The nanobody covered a patch of a bacterial ASCH domain-containing protein, formed by the end of a helix with its adjoining loop, a second loop, and a nearby helix. Nothing was measured at the bench: every structure and outcome here came from a prediction model.

Target sequence: MKKYPAISIVSPNGENIARGIKTIEVRSWKPTIDLNTDLVIVENEIFLRGLGQTDPNARAVAIVKIRNIREFTEDDIQAACASYWQEGYYSWELYDIRPLSTKPKVMAKRGIYEVSI

Starting nanobody: QVQLQESGGGLVQAGGSLRLSCAASGRTDSIFYMGWFRQAPGKEREFVAAIFSRNDSTNYADSVKGRFTISRDNAKNTVYLQMNSLKPEDTAVYYCAARALTSTGRNRLYWGQGTQVTVSS

The two are predicted to dock like this:
């Protein structure tokens, strides 16, 4: 098993990344990991609202890399699978998308955390 | 700036096979993803299969796993969808999709015009 940084994305947007439909992740914060580093996409079923809240039924669905981080714009809505645009958000441009066919079970957490898969 | 042309659709009896092709033209050197979607009358377009050009990873909808195979040729400008053990439920217009960088470096999803597949019982 290998250790990776991970982020959680609520269903169905993790699968949308694995399917090539979504190539931009939108957050109000910038990632602390280096660009071009492997990042695991964990898909969970529920929004993790509180500090320490987890989802034990999540699955790792893809490994990606981040190419660039820039301001979220209305042109990004389709690629982000977003419902609307809002000022103050960042677009994380994803590339080197590798779907995980085994979809190993992991515990989803907030922010960037570590998983072994 | 990327054009996609599907071919290979048609009428086939249940249990039969078809092979769809999608040829990309234009600015094809920036394509990093090609895939297939389908849309049956009265339904939303749904994912079928995809291939990522950097790593040749594939992904399939559960409804087609084991029956459909996506592949590409060595030039990376054409993808195929081999469809075996076809069912009437596979009847749809099949669309090729590609992701490529635009001239400004943005990521854009391009669509073909579609090819009809009809599976009779």
């Amino acid at each position: 098993m290998k250790k990776y940084p991970a982020i959680s994305i609520v269903s169905p947007n993790g699968e949308n990344i694995a399917r090539g439909i979504k190539t931009i992740e939108v957050r109000s914060w910038k990632p602390t990991i280096d660009l071009n580093t492997d990042l695991v996409i964990v898909e969970n079923e529920i929004f993790l609202r509180g500090l320490g809240q987890t989802d034990p039924n999540a699955r790792a669905v893809a490994i990606v890399k981040i190419r660039n981080i820039r301001e979220f714009t209305e042109d990004d809505i389709q690629a982000a699978c977003a419902s609307y645009w809002q000022e103050g958000y960042y677009s994380w441009e994803l590339y080197d998308i590798r779907p995980l066919s085994t979809k190993p079970k992991v515990m989803a957490k907030r922010g960037i955390y570590e998983v072994s898969i | 700036q990327v054009q996609l042309q599907e071919s290979g659709g048609g009428l086939v009896q249940a249990g039969g096979s078809l092979r769809l092709s999608c040829a990309a033209s234009g600015r094809t050197d920036s394509i990093f993803y090609m895939g297939w979607f389908r849309q049956a009358p009265g339904k939303e377009r749904e994912f079928v299969a995809a291939i990522f050009s950097r790593n040749d990873s594939t992904n399939y909808a559960d409804s087609v796993k084991g029956r459909f195979t996506i592949s590409r040729d060595n030039a990376k400008n054409t993808v195929y969808l081999q469809m075996n053990s076809l069912k009437p439920e596979d009847t749809a217009v099949y669309y090729c999709a590609a992701r490529a960088l635009t001239s400004t470096g943005r990521n854009r999803l391009y669509w073909g015009q579609g090819t009809q597949v009809t599976v009779s019982s």

Numbering runs sequentially along each chain, without an antibody scheme, and residues are the nanobody's unless marked as the target's. Each mutant was compared with the parent sequence, the best design up to then, and its swaps were carried forward only if it improved on that parent.

## Mutant 1: positions 57 and 101

S57→D changed a CDR2 serine that grazed target R98 and P99, while L101→I changed a CDR3 residue with no stable contact. The result was a large predicted loss, with no reliable pose. Burying a charge beside the proline may have been costly, but neither swap was tested alone.

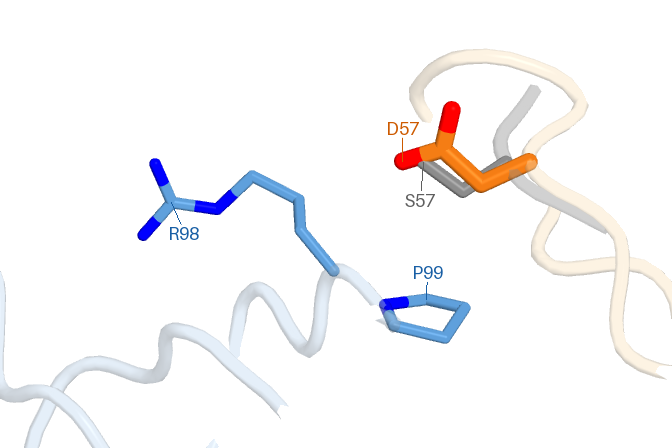
S57→D beside target R98 and P99, with the old side chain gray, the new one orange and target residues blue. In every panel, a dashed line is a polar contact in that particular model; only those that persist from model to model count as bonds in the text.

## Mutant 2: positions 33 and 107

Y33→K replaced a CDR1 ring that lay against target R19 and G20 and hydrogen-bonded to the backbone of that arginine. N107→S shortened a CDR3 side chain bonded to target T23. This was a far poorer predicted binder, which the model could not place with confidence. Lysine probably made a bad substitute, lacking a flat face and bringing positive charge toward an arginine.

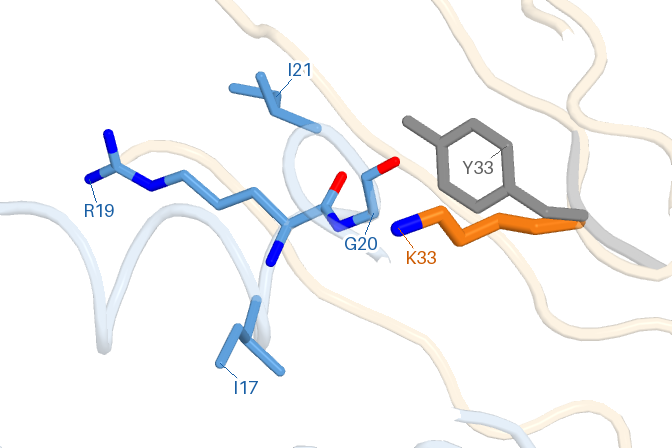
Y33→K, laid onto the parent's pose, near target R19, G20 and I21.

## Mutant 3: positions 52, 54 and 57

F52→S, R54→Y and S57→D all fell in CDR2. F52 had rested on target G20, I97 and P99, R54 had formed a salt bridge with target D96, and S57 had skimmed target R98 and P99. A large predicted loss followed, and the pose became uncertain. Removing the ring that spanned both target loops was a plausible cause, though the companion swaps could have contributed.

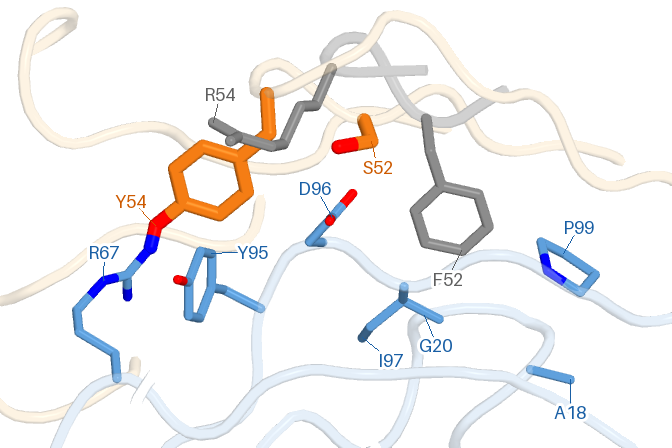
R54→Y and F52→S near target G20, D96, I97 and P99.

## Mutant 4: positions 33, 50 and 57

Y33→W enlarged the ring on target R19 and G20. A50→N and S57→A changed residues that lightly touched target R19 and target R98 and P99, respectively. The mutant was a poorer predicted binder. W33 bonded to the backbone of target G20, N50 took over the backbone bond to target R19, and A57 met target P99. However, F52 lost its contacts with target G20 and P99, suggesting that bulkier neighbors had displaced it.

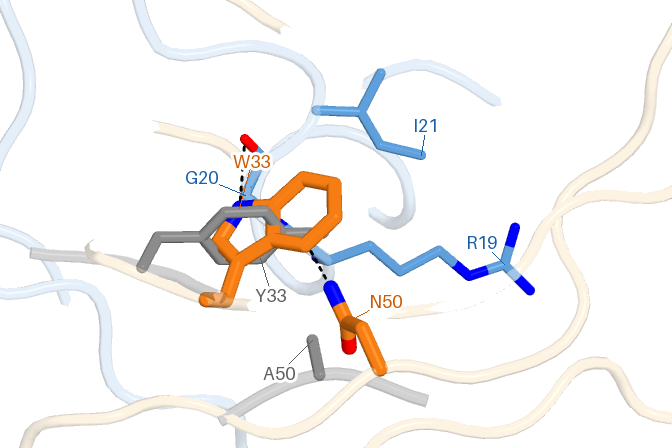
Y33→W and A50→N beside target R19, G20 and I21.

## Mutant 5: positions 34, 52 and 101

F52→I altered the ring on target G20, I97 and P99, while M34→T and L101→I changed residues without lasting target contacts. The predicted loss was large, and no convincing complex emerged. Isoleucine is hydrophobic, but its branched shape may not cover the backbone and proline as a flat ring does. The other swaps might also have disturbed the nanobody's own structure.

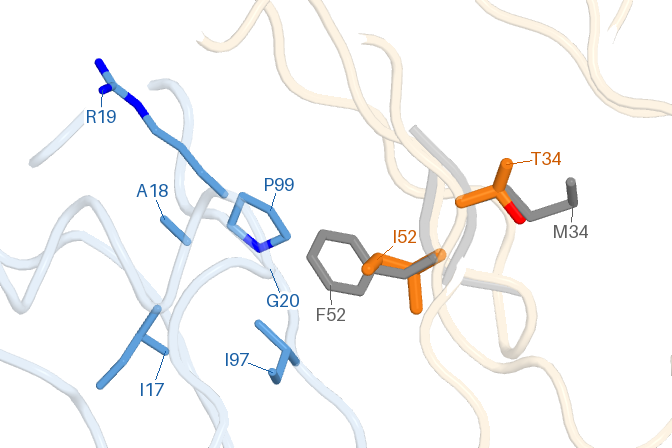
F52→I and M34→T, laid onto the parent's pose, with target G20, I97 and P99.

## Mutant 6: positions 106 and 107

R106→W and N107→L made two CDR3 residues hydrophobic. R106 had paired with target D76, close to the like charge of target R70, and N107 had bonded to target T23. These swaps gave a much poorer predicted binder with no dependable pose. Neither new side chain could reproduce the old interaction, which probably mattered on this polar surface.

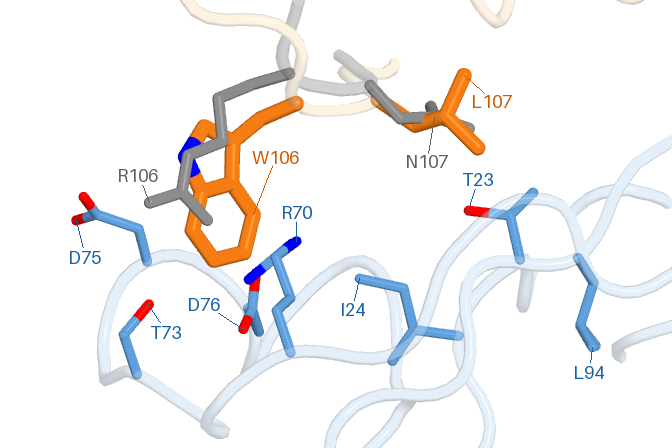
R106→W and N107→L, laid onto the parent's pose, near target T23, R70, D75 and D76.

## Mutant 7: positions 29, 54 and 108

D29→F in CDR1 and R108→I in CDR3 changed residues with no regular target contact. R54→S removed an arginine that paired with target D96 but also sat near target K65. Together they brought a predicted gain and entered the parent sequence.

S54 hydrogen-bonded to target D96 and F52 reached target A18, while F29 and I108 made no stable contacts. N55 lost its bonds to target D96 and I97, and R99 its bond to target Q78. Relief of repulsion from the target lysine may have helped, but no swap was isolated.

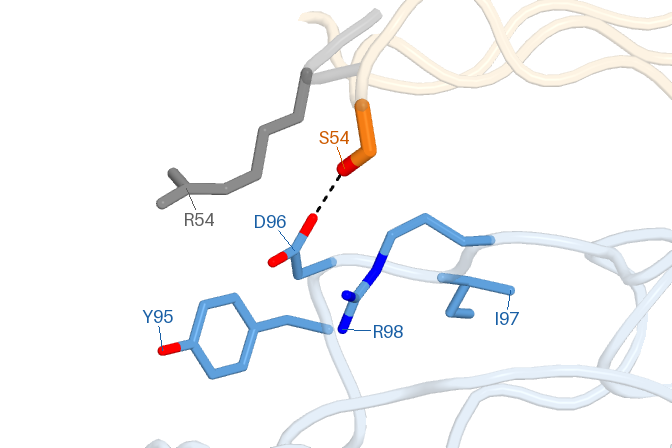
R54→S beside target Y95, D96, I97 and R98.

## Mutant 8: positions 104 and 107

T104→S changed a CDR3 residue that did not engage the target, and N107→D changed one that now only brushed target T23. The mutant was a better predicted binder and became the parent sequence. D107 hydrogen-bonded to target T23, R99 bonded to target T23 and Q78, and L109 settled against target Q78. A carboxylate is a strong hydrogen-bond acceptor and may have organized this network, although S104 could share the credit.

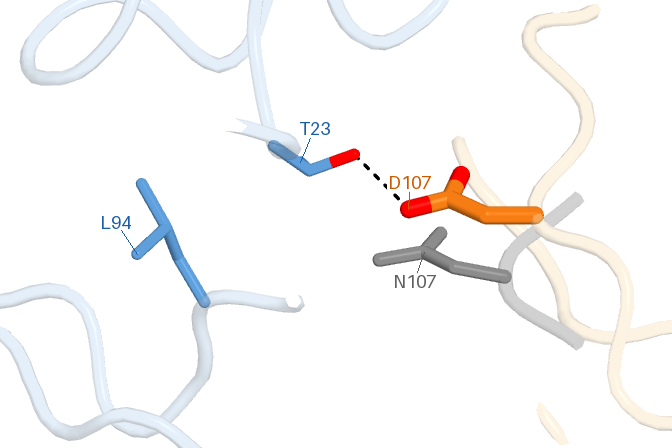
N107→D near target T23 and L94.

## Mutant 9: positions 99 and 107

R99→K replaced the CDR3 arginine that bonded to the backbone of target G20 and I21 and to target T23 and Q78. D107→N altered the neighboring bond to target T23. The model returned a large predicted loss and could not settle on a pose. Lysine kept the charge, but its single amine probably could not bridge as many partners as arginine's broad guanidinium group.

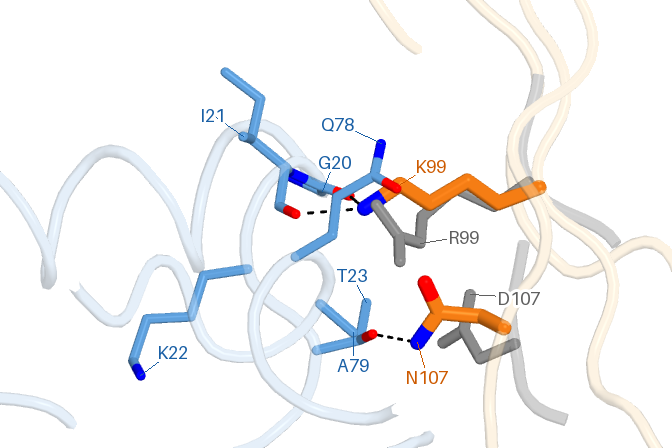
R99→K and D107→N with target G20, I21, T23 and Q78.

## Mutant 10: positions 32, 99 and 109

R99→L changed the same arginine. With it came F32→H, at a CDR1 residue grazing target T23, and L109→V, at one resting on target Q78. A far poorer predicted binder resulted, its placement unresolved. Leucine's side chain offers no hydrogen bonds, a likely problem here, and valine may have been too short to reach the glutamine.

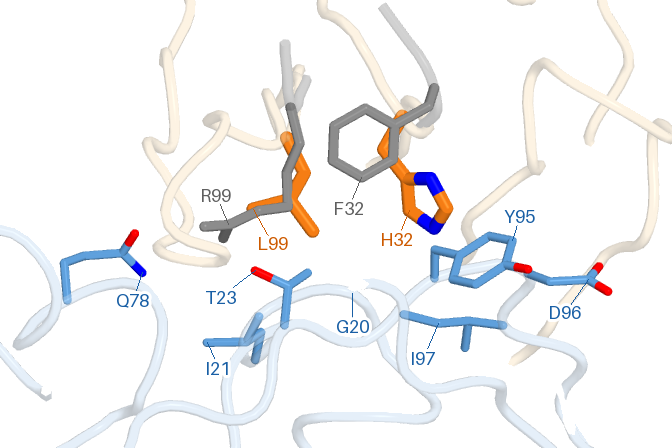
R99→L and F32→H, laid onto the parent's pose, near target G20, I21, T23 and Q78.

## Mutant 11: positions 52 and 58

F52→V shrank the side chain covering target A18, G20, I97 and P99, and T58→L changed a marginal contact with target P99. The pair caused a large predicted loss and left no trustworthy pose. Valine probably left much of the ring's space empty, though L58 could not be excluded as a cause.

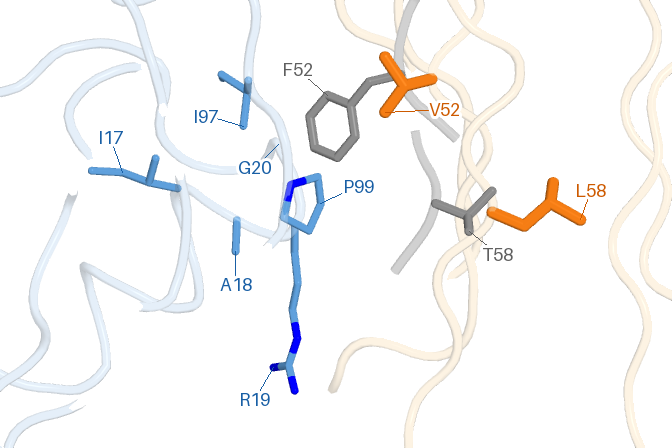
F52→V and T58→L near target A18, G20, I97 and P99.

## Mutant 12: positions 53 and 56

S53→L and D56→G changed CDR2 residues that had no persistent target contact. This produced a predicted gain, and both swaps were kept. Neither new residue engaged the target, but N55 recovered its bonds to target D96 and the backbone of target I97. Meanwhile, S54 let go of target D96 and F52 of target A18. The effect was presumably indirect, perhaps because glycine allowed a more suitable turn.

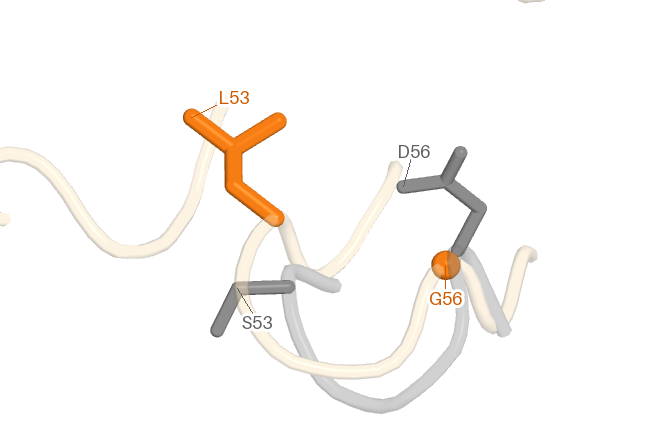
S53→L and D56→G, with no target residue close enough to draw.

## Mutant 13: positions 53 and 99

L53→F enlarged a residue without steady target contact, and R99→I replaced the arginine bonded to target I21, T23 and Q78. The mutant was a much poorer predicted binder and lacked a credible pose. As with leucine, a short hydrocarbon at position 99 likely left these polar groups without a partner.

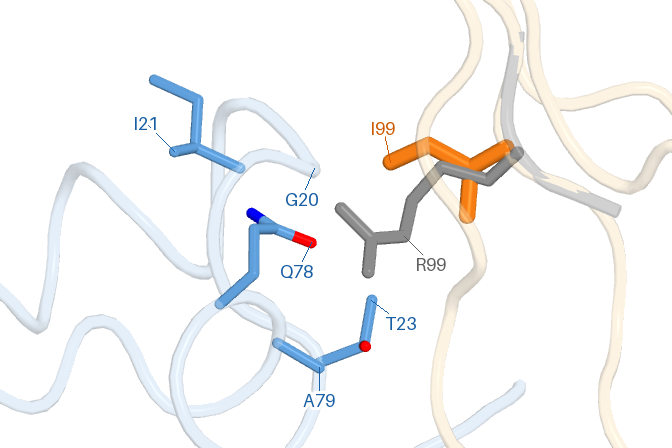
R99→I, laid onto the parent's pose, near target I21, T23 and Q78.

## Mutant 14: positions 55 and 107

N55→R replaced the asparagine bonded to target D96 and I97, while D107→T changed the aspartate bonded to target T23. The outcome was a predicted loss. R55 formed a salt bridge with target D96, but gave up the backbone bond and approached target K65 and R98, whose positive charges may have offset the benefit. T107 still bonded to target T23, whereas R99 exchanged that partner for the backbone of target G20.

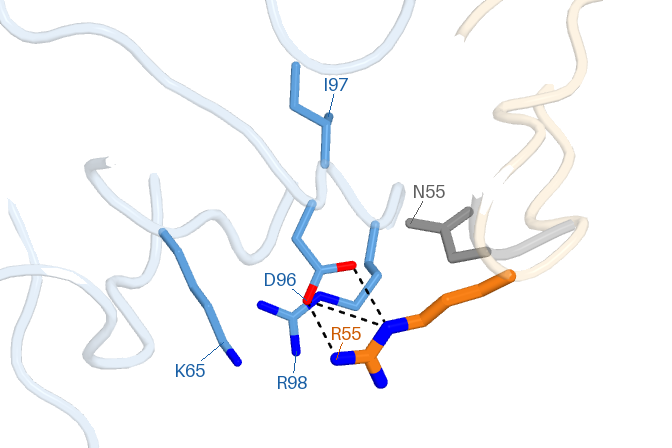
N55→R among target K65, D96, I97 and R98.

## Mutant 15: positions 52, 55 and 107

F52→M, N55→R and D107→N changed the ring on target G20, I97 and P99, the bonds to target D96 and I97, and the bond to target T23. Here the predicted loss was large, with no well-defined pose. R55 and N107 had each appeared in docked designs, so suspicion fell on flexible methionine replacing the rigid ring, or on the combination.

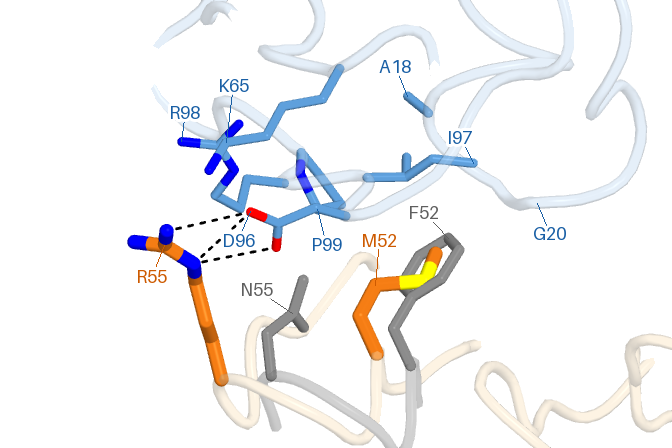
F52→M and N55→R near target G20, K65, D96, I97, R98 and P99.

## Mutant 16: positions 56, 107 and 108

G56→D and I108→S changed residues that did not hold the target, and D107→N changed a partner of target T23. They made a far poorer predicted binder. N107 kept its bond, but R99 again traded target T23 for target G20, R106 lost contact with target D75, and L109 left target Q78. CDR3 appeared to loosen, though the contacts did not fully explain so large a loss.

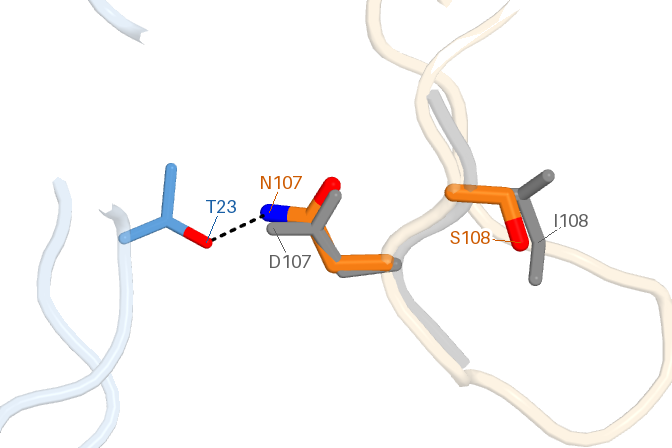
D107→N and I108→S with target T23.

## What the target wants

Mutant 12 was the best design, a far better predicted binder than the start, with a confidently modelled interface. It carried D29→F, S53→L, R54→S, D56→G, T104→S, N107→D and R108→I.

Final nanobody: QVQLQESGGGLVQAGGSLRLSCAASGRTFSIFYMGWFRQAPGKEREFVAAIFLSNGSTNYADSVKGRFTISRDNAKNTVYLQMNSLKPEDTAVYYCAARALTSSGRDILYWGQGTQVTVSS

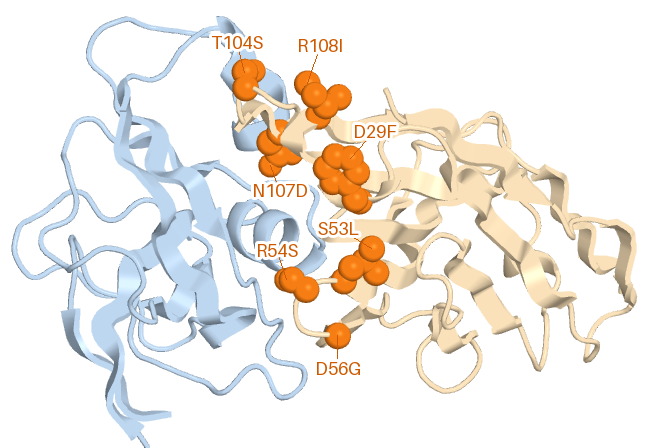
The final complex, with the target pale blue, the nanobody pale orange and changed side chains as orange spheres.

The predictions favored aromatic side chains over the target's backbone and nonpolar surfaces: Y33 on target R19 and G20, and F52 across target G20, I97 and P99. Framework F37 and F47 added contacts with target I21 and R19.

Around these, the predictions favored precise polar partners. R99 linked target I21, T23 and Q78, supported by D107 on target T23 and L109 against target Q78. R106 paired with target D75, while the neutral amides of N55 and N59 reached the backbone of target I97 and A18. A small residue at 54 and glycine at 56 accompanied predicted gains.

The predictions argued against replacing F52 or R99, even with similar residues, making 106 and 107 hydrophobic, or putting aspartate at 57. They also discouraged arginine near target D96, which has positively charged neighbors. Because swaps always came in groups, each of these preferences remained an inference.